Biochemist: The target is a lasso peptide biosynthesis B2 protein from Pseudorhodoplanes sp., or possibly one domain of it, and its site combines helices, strands and loops. The binder is an 83-residue minibinder.

Target: MTPRTMRRIYLREAVIMLILARLAVRLLPPARIFGWCNRPLARVRRFAADDTAWIAWGIERASRLPGMTTSCLPRALAAHAMLRRRAIPSRLCLGVARAQENVTAHAWVESGQRMVIGGEDAKDFTLLSAFGSGLT

Starting binder: NREIRRLLDEVLREYDEFRDLFEERADPGNEEDRRVMREFFGNLEDNLERFREEAEDDEDLVFVLDAFRQKLREEKRLLLEPQ

Here is the predicted structure of the unmutated complex.
Amino acid sequence: MTPRTMRRIYLREAVIMLILARLAVRLLPPARIFGWCNRPLARVRRFAADDTAWIAWGIERASRLPGMTTSCLPRALAAHAMLRRRAIPSRLCLGVARAQENVTAHAWVESGQRMVIGGEDAKDFTLLSAFGSGLT
Amino acid sequence: NREIRRLLDEVLREYDEFRDLFEERADPGNEEDRRVMREFFGNLEDNLERFREEAEDDEDLVFVLDAFRQKLREEKRLLLEPQ
Repeated sequence: MTPRTMRRIYLREAVIMLILARLAVRLLPPARIFGWCNRPLARVRRFAADDTAWIAWGIERASRLPGMTTSCLPRALAAHAMLRRRAIPSRLCLGVARAQENVTAHAWVESGQRMVIGGEDAKDFTLLSAFGSGLT
Repeated sequence: NREIRRLLDEVLREYDEFRDLFEERADPGNEEDRRVMREFFGNLEDNLERFREEAEDDEDLVFVLDAFRQKLREEKRLLLEPQ
């Protein structure tokens, strides 16, 4: 499969998943979303490094499209959804960080030993909650 | 916002104390331990509600706090459910 074809596939899926994630966060109670994230995978893929890189790329590119500016939570949820669709285990992580007189939230996704999305800031955050199938 | 940072620090300190206490002395069959845990969860939930109210304009922070509160309620249910 050519790199051009891969870009089209992952970008289109990322756009759809970001839209669905934004709707889910707005319209569904958190418990429903996390229940879905915790559902076991029917099977687990052993090797997924290329797919995780393409998913991260697709979401970063989709987030730059007009009208698609998306905060960290829907981006993380979309990445988790794309990984689930490929039977790739992942962990959706939610945390907080302190800055002088402020508090910020962050969401990121891990798969195996990889930080799929949101990982550049993850070490500065205190982990509060994690969800996903096939953790570790 | 100095108040929201203070509330976060308090919540995290209380949760760390909970984990330490639970690992050392929690016994679901012990009524005194159950009473201590119930009071602790009550205080923690109250502080989380105040934190959430201060964070109400930050959609991401509200969602993260709601997720944490739901996790704590599940932990409370598992610890305090009759045997």

Structural biologist: Structures and outcomes here all come from computation, with no assay behind them. The binder's helix 1 lies along the target's V96 to V103 stretch, while helix 3 meets hydrophobic residues including the target's F34, L94 and L128.

Biochemist: Binder F68, in helix 3, rests against target L128. What would you expect from F68R?

Structural biologist: Much weaker binding, by the prediction. Arginine still touches L128 and hydrogen-bonds to its backbone, but binder K71 loses its own bond there, and binder N1 loses one to target E101. A charged side chain probably replaces this greasy ring poorly.

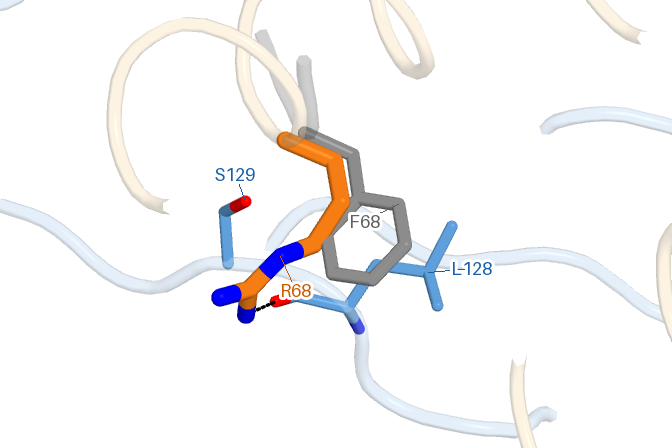
F68R beside target L128 and S129, with the old side chain gray, the new one orange and target residues blue. Dashes in these pictures mark polar contacts in a single prediction; a bond that most other predictions lack is treated as absent in the text.

Biochemist: Binder L8, in helix 1, contacts target V96 and V103. Would L8D hurt?

Structural biologist: Yes, it's predicted to hurt badly. Aspartate leaves both valines and hydrogen-bonds to target T126, while binder R5 lets go of target Q100 and E101. The hydrophobic patch likely disfavors a carboxylate.

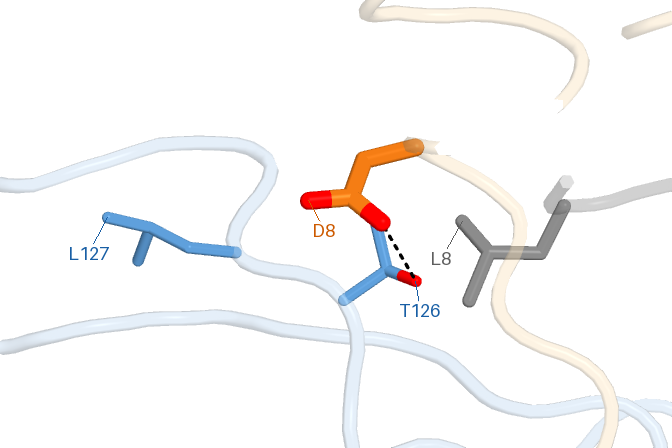
L8D with target T126 and L127, the old binder laid onto the new pose.

Biochemist: Binder R2 only grazes target E101. If I want nothing but improvements, does R2Y qualify?

Structural biologist: It doesn't; predicted binding is flat. Tyrosine also just brushes E101, so this position seems peripheral.

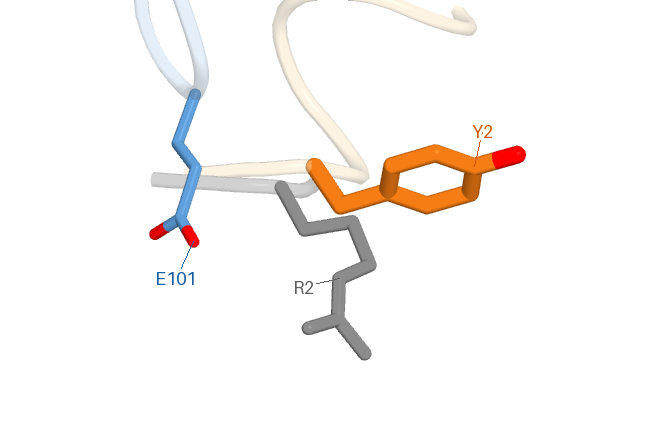
R2Y near target E101.

Biochemist: Binder L61, in helix 3, sits against target V103 and A105. Is L61Y an upgrade?

Structural biologist: No, it's a large predicted downgrade. No reliable bound arrangement emerges, so I can only infer that a bulky phenol doesn't fit where leucine does.

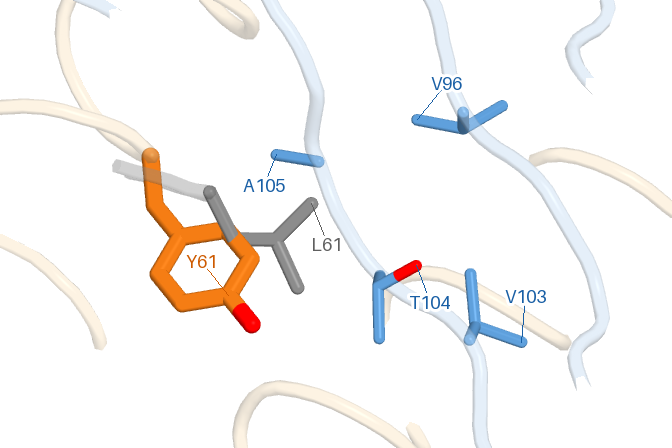
L61Y with target V96, V103, T104 and A105.

Biochemist: Binder R5 contacts target R98, Q100 and E101, and hydrogen-bonds to the Q100 backbone. What should R5V do?

Structural biologist: Expect stronger binding, probably. Valine nestles against target E101 and N102. The arginine's positive charge lies close to R98, and removing that repulsion plausibly outweighs the lost hydrogen bond. This becomes the best design so far, and the next step builds on it.

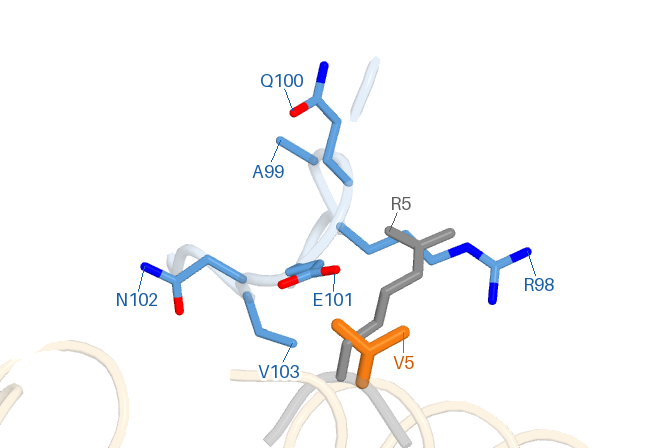
R5V along the target stretch from R98 to V103.

Biochemist: Binder F63 lies among target V25, P30, I33, F34 and L73. Would F63Y hurt?

Structural biologist: No, likely no real effect. Tyrosine keeps all those contacts except I33, suggesting that the shared ring does the work. F63 stays.

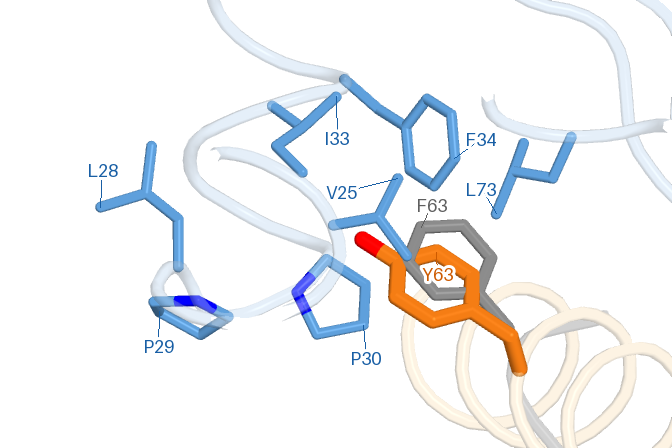
F63Y among target V25, P30, I33, F34 and L73.

Biochemist: Binder D9 forms a salt bridge with target R98, R69 has no steady partner, and K71 hydrogen-bonds to the backbone of target L128. Does combining D9E, R69K and K71F qualify as an improvement?

Structural biologist: It doesn't; predicted binding drops sharply, with no trustworthy pose. Phenylalanine's side chain cannot donate lysine's hydrogen bond, and the longer glutamate might misplace the salt bridge, but no substitution can be blamed individually.

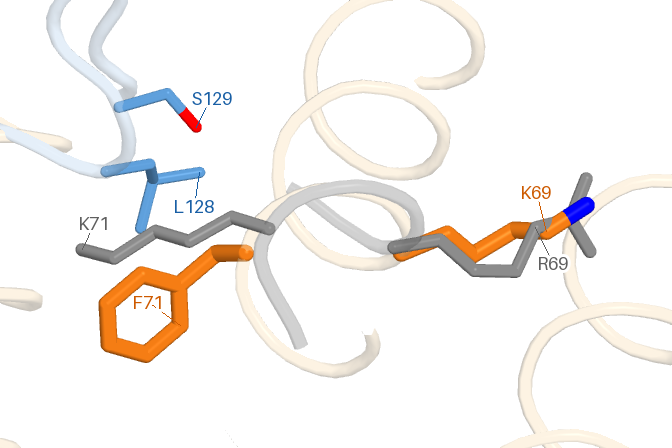
K71F and R69K with target L128 and S129, the variant laid onto the earlier design's pose.

Biochemist: Binder N1, in the loop before helix 1, makes a backbone-to-backbone hydrogen bond with target E101. Is N1G an upgrade?

Structural biologist: No, it's predicted to be a sideways move. Glycine only skims target E101 and N102, so that terminal bond appears dispensable. N1 remains.

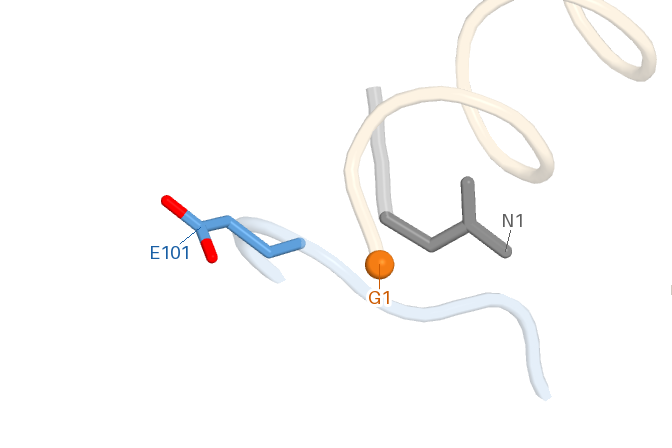
N1G near target E101.

Biochemist: Binder I4 leans on target V103. What would you expect from I4L?

Structural biologist: Expect roughly unchanged binding. Leucine makes the same contact, so either branching pattern seems to serve. This step isn't carried forward.

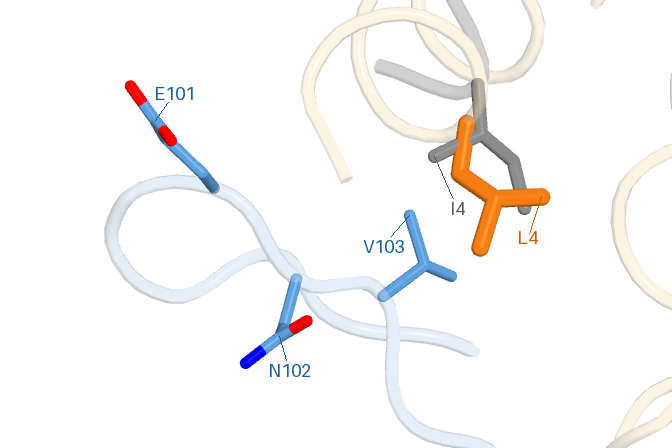
I4L with target E101, N102 and V103.

Biochemist: In the best design so far, binder R2 lies against target E101 and forms a salt bridge. Would R2Q hurt?

Structural biologist: No, the prediction hardly moves. Glutamine gives up the bridge and scarcely reaches E101. As with tyrosine, the charge seems unnecessary, perhaps because water competes for pairs at an interface's edge. R2 stays.

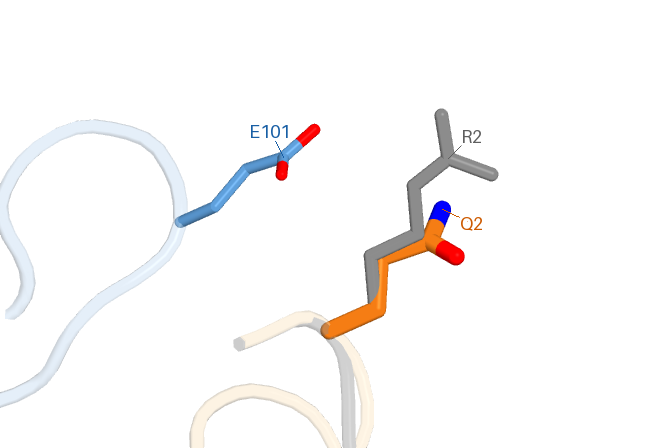
R2Q near target E101.

Biochemist: Binder N1 bonds to the backbone of target E101, L12 touches target T126, and F68 touches target L128. Do N1Y, L12Q and F68M together make the cut?

Structural biologist: They don't; modelled binding falls steeply and the binder has no dependable placement. Making position 12 polar and removing the ring at 68 could both cost packing, though their effects can't be separated from that of N1Y.

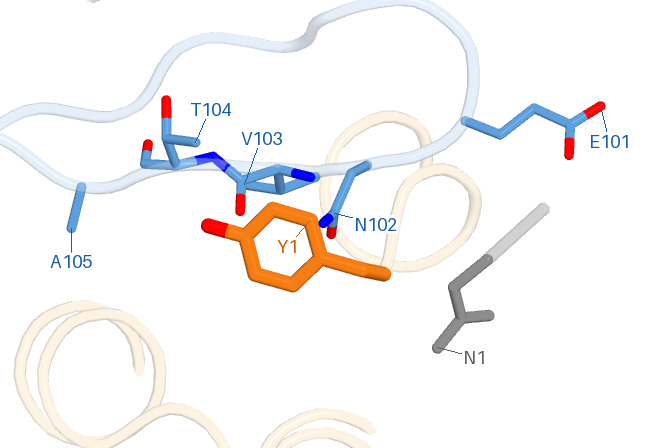
N1Y beside target E101 to A105, the variant laid onto the earlier design's pose.

Biochemist: In helix 3, binder L61 meets target V103 and A105, F63 occupies the patch around target F34, and K71 bonds to the target's L128 backbone. Is L61F with F63W and K71R an upgrade?

Structural biologist: No, it's a severe predicted downgrade, again without a credible pose. All three side chains grow, so crowding is plausible. A ring at 61 echoes L61Y, but this step doesn't isolate it.

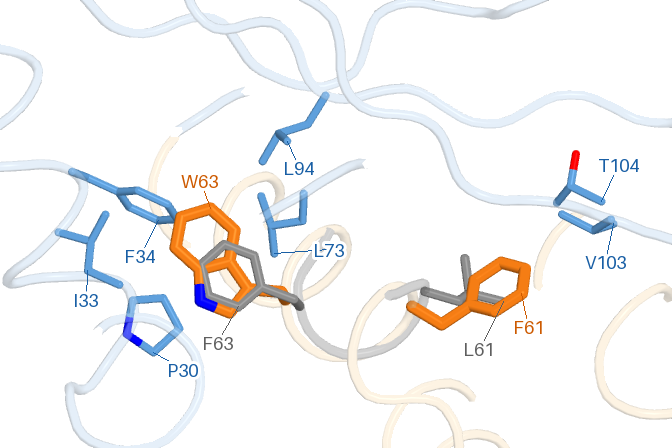
F63W and L61F with target P30, I33, F34, L73, L94, V103 and T104.

Biochemist: Back to binder L8, against target V96 and V103. What would L8F do?

Structural biologist: Expect about the same binding. The ring keeps both valines and reaches target A97 and R98, and binder D9 also settles against R98. The extra contact brings no predicted benefit, so leucine stays, but the spot seems to tolerate bulk better than negative charge.

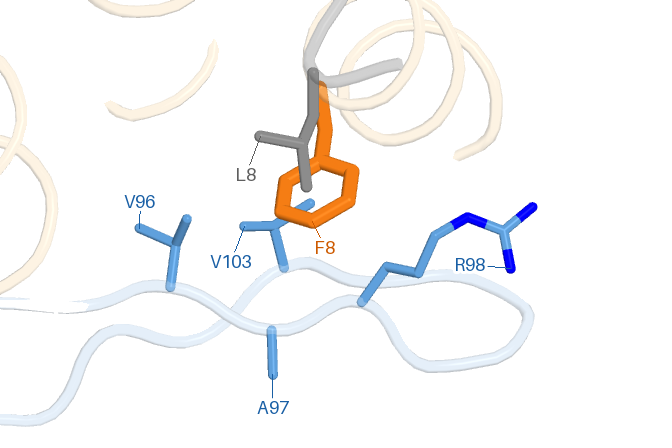
L8F with target V96, A97, R98 and V103.

Biochemist: Binder I4 touches target V103, L8 touches target V96 and V103, and Q70, in helix 3, hardly reaches target A31. Would I4L, L8A and Q70F together hurt?

Structural biologist: No, they should help, according to the prediction. L4 keeps V103, A8 contacts V103 and target R98, and binder L12 now meets R98 too. F70 spreads across target A31, F34 and F131. That aromatic packing is an attractive explanation, and I4L alone was neutral, but neither Q70F nor L8A is isolated. All three enter the best design so far.

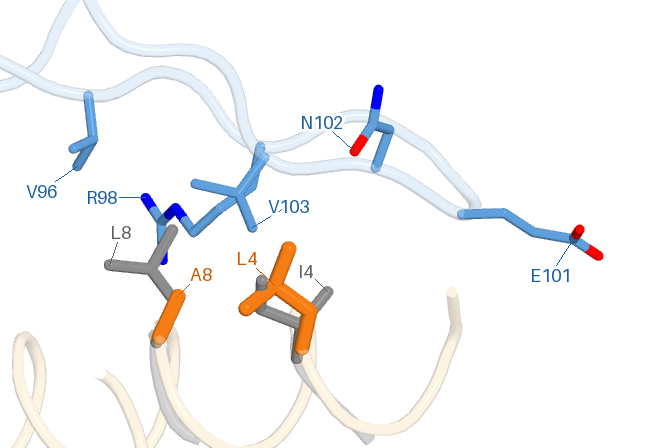
L8A and I4L with target V96, R98, E101, N102 and V103.

Biochemist: Binder D60, in helix 3, hydrogen-bonds to target S71. Does D60Q qualify as an improvement?

Structural biologist: It doesn't; computed binding is level. Glutamine bonds to the backbone of target A105 instead, apparently an even trade. D60 stays.

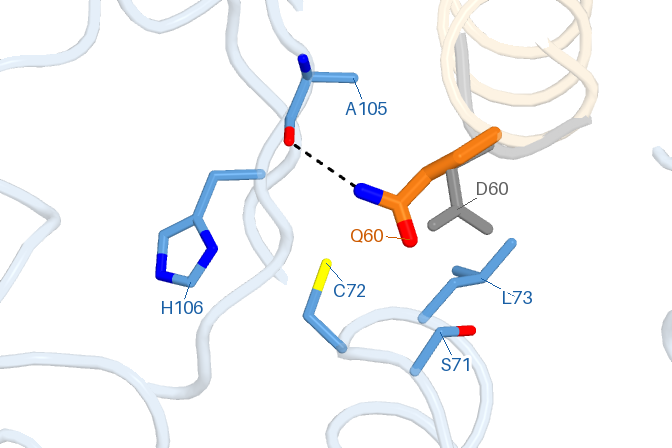
D60Q with target S71, C72, L73, A105 and H106.

Biochemist: Binder A67, also in helix 3, presses against target F34 and F131. Is A67G an upgrade?

Structural biologist: Yes, it's a predicted upgrade, and becomes the best design so far. Glycine only lightly touches target F34, L94, S129 and F131, while binder V64 gains contact with target G95. Glycine usually destabilizes helices, but losing the methyl may let this one settle closer.

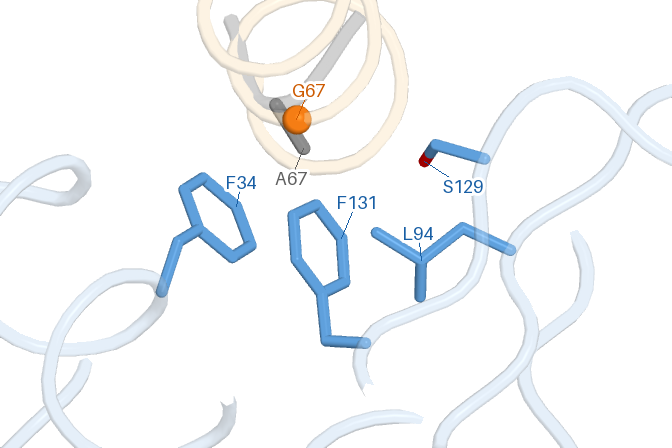
A67G with target F34, L94, S129 and F131.

Biochemist: With G67 in place, binder D60 still bonds to target S71. What would you expect from D60Q now?

Structural biologist: Again, essentially unchanged predicted binding. This time glutamine keeps the S71 bond, suggesting that the position needs no negative charge. It isn't adopted.

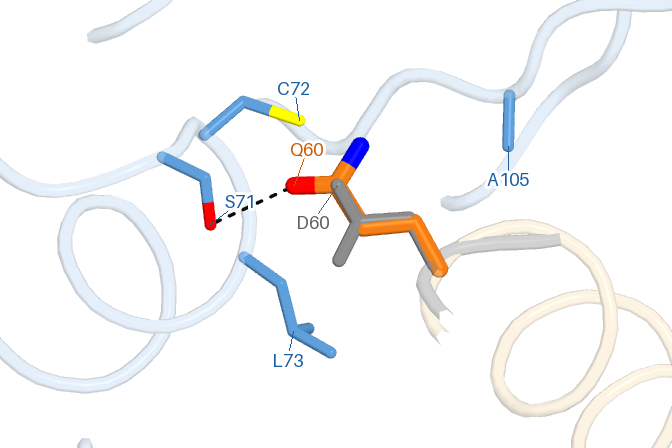
D60Q with target S71, C72, L73 and A105.

Biochemist: Which design comes out best overall?

Structural biologist: The one carrying I4L, R5V, L8A, A67G and Q70F. It has a confidently modelled interface and is predicted to bind far better than the start.

Its sequence: NRELVRLADEVLREYDEFRDLFEERADPGNEEDRRVMREFFGNLEDNLERFREEAEDDEDLVFVLDGFRFKLREEKRLLLEPQ

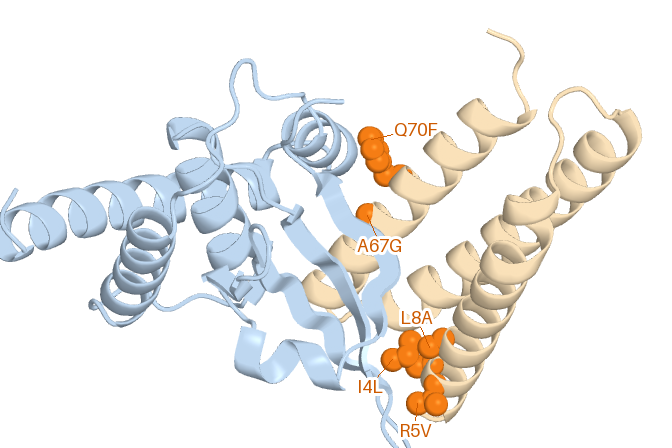
The whole final complex, target pale blue and binder pale orange, with side chains that differ from the start as orange spheres.

Biochemist: So what does this target want from a binder?

Structural biologist: The predictions favor a largely hydrophobic helix 3: leucine at 61 against target V103 and A105, valine at 64 by target L94, phenylalanine or tyrosine at 63, and phenylalanine at 68 on target L128. They also favor glycine at 67, with phenylalanine at 70 covering target F34 and F131, though that ring's individual contribution is uncertain.

On helix 1, they favor nonpolar residues at 4 and 8, and valine over arginine at 5, near target R98. Binder D9, L12 and K71 keep their contacts, but change only in combinations that fare poorly, so retaining them is a precaution. Positions 1, 2 and 60 look forgiving. What the predictions disfavor most clearly is aspartate at 8, arginine at 68 and tyrosine at 61.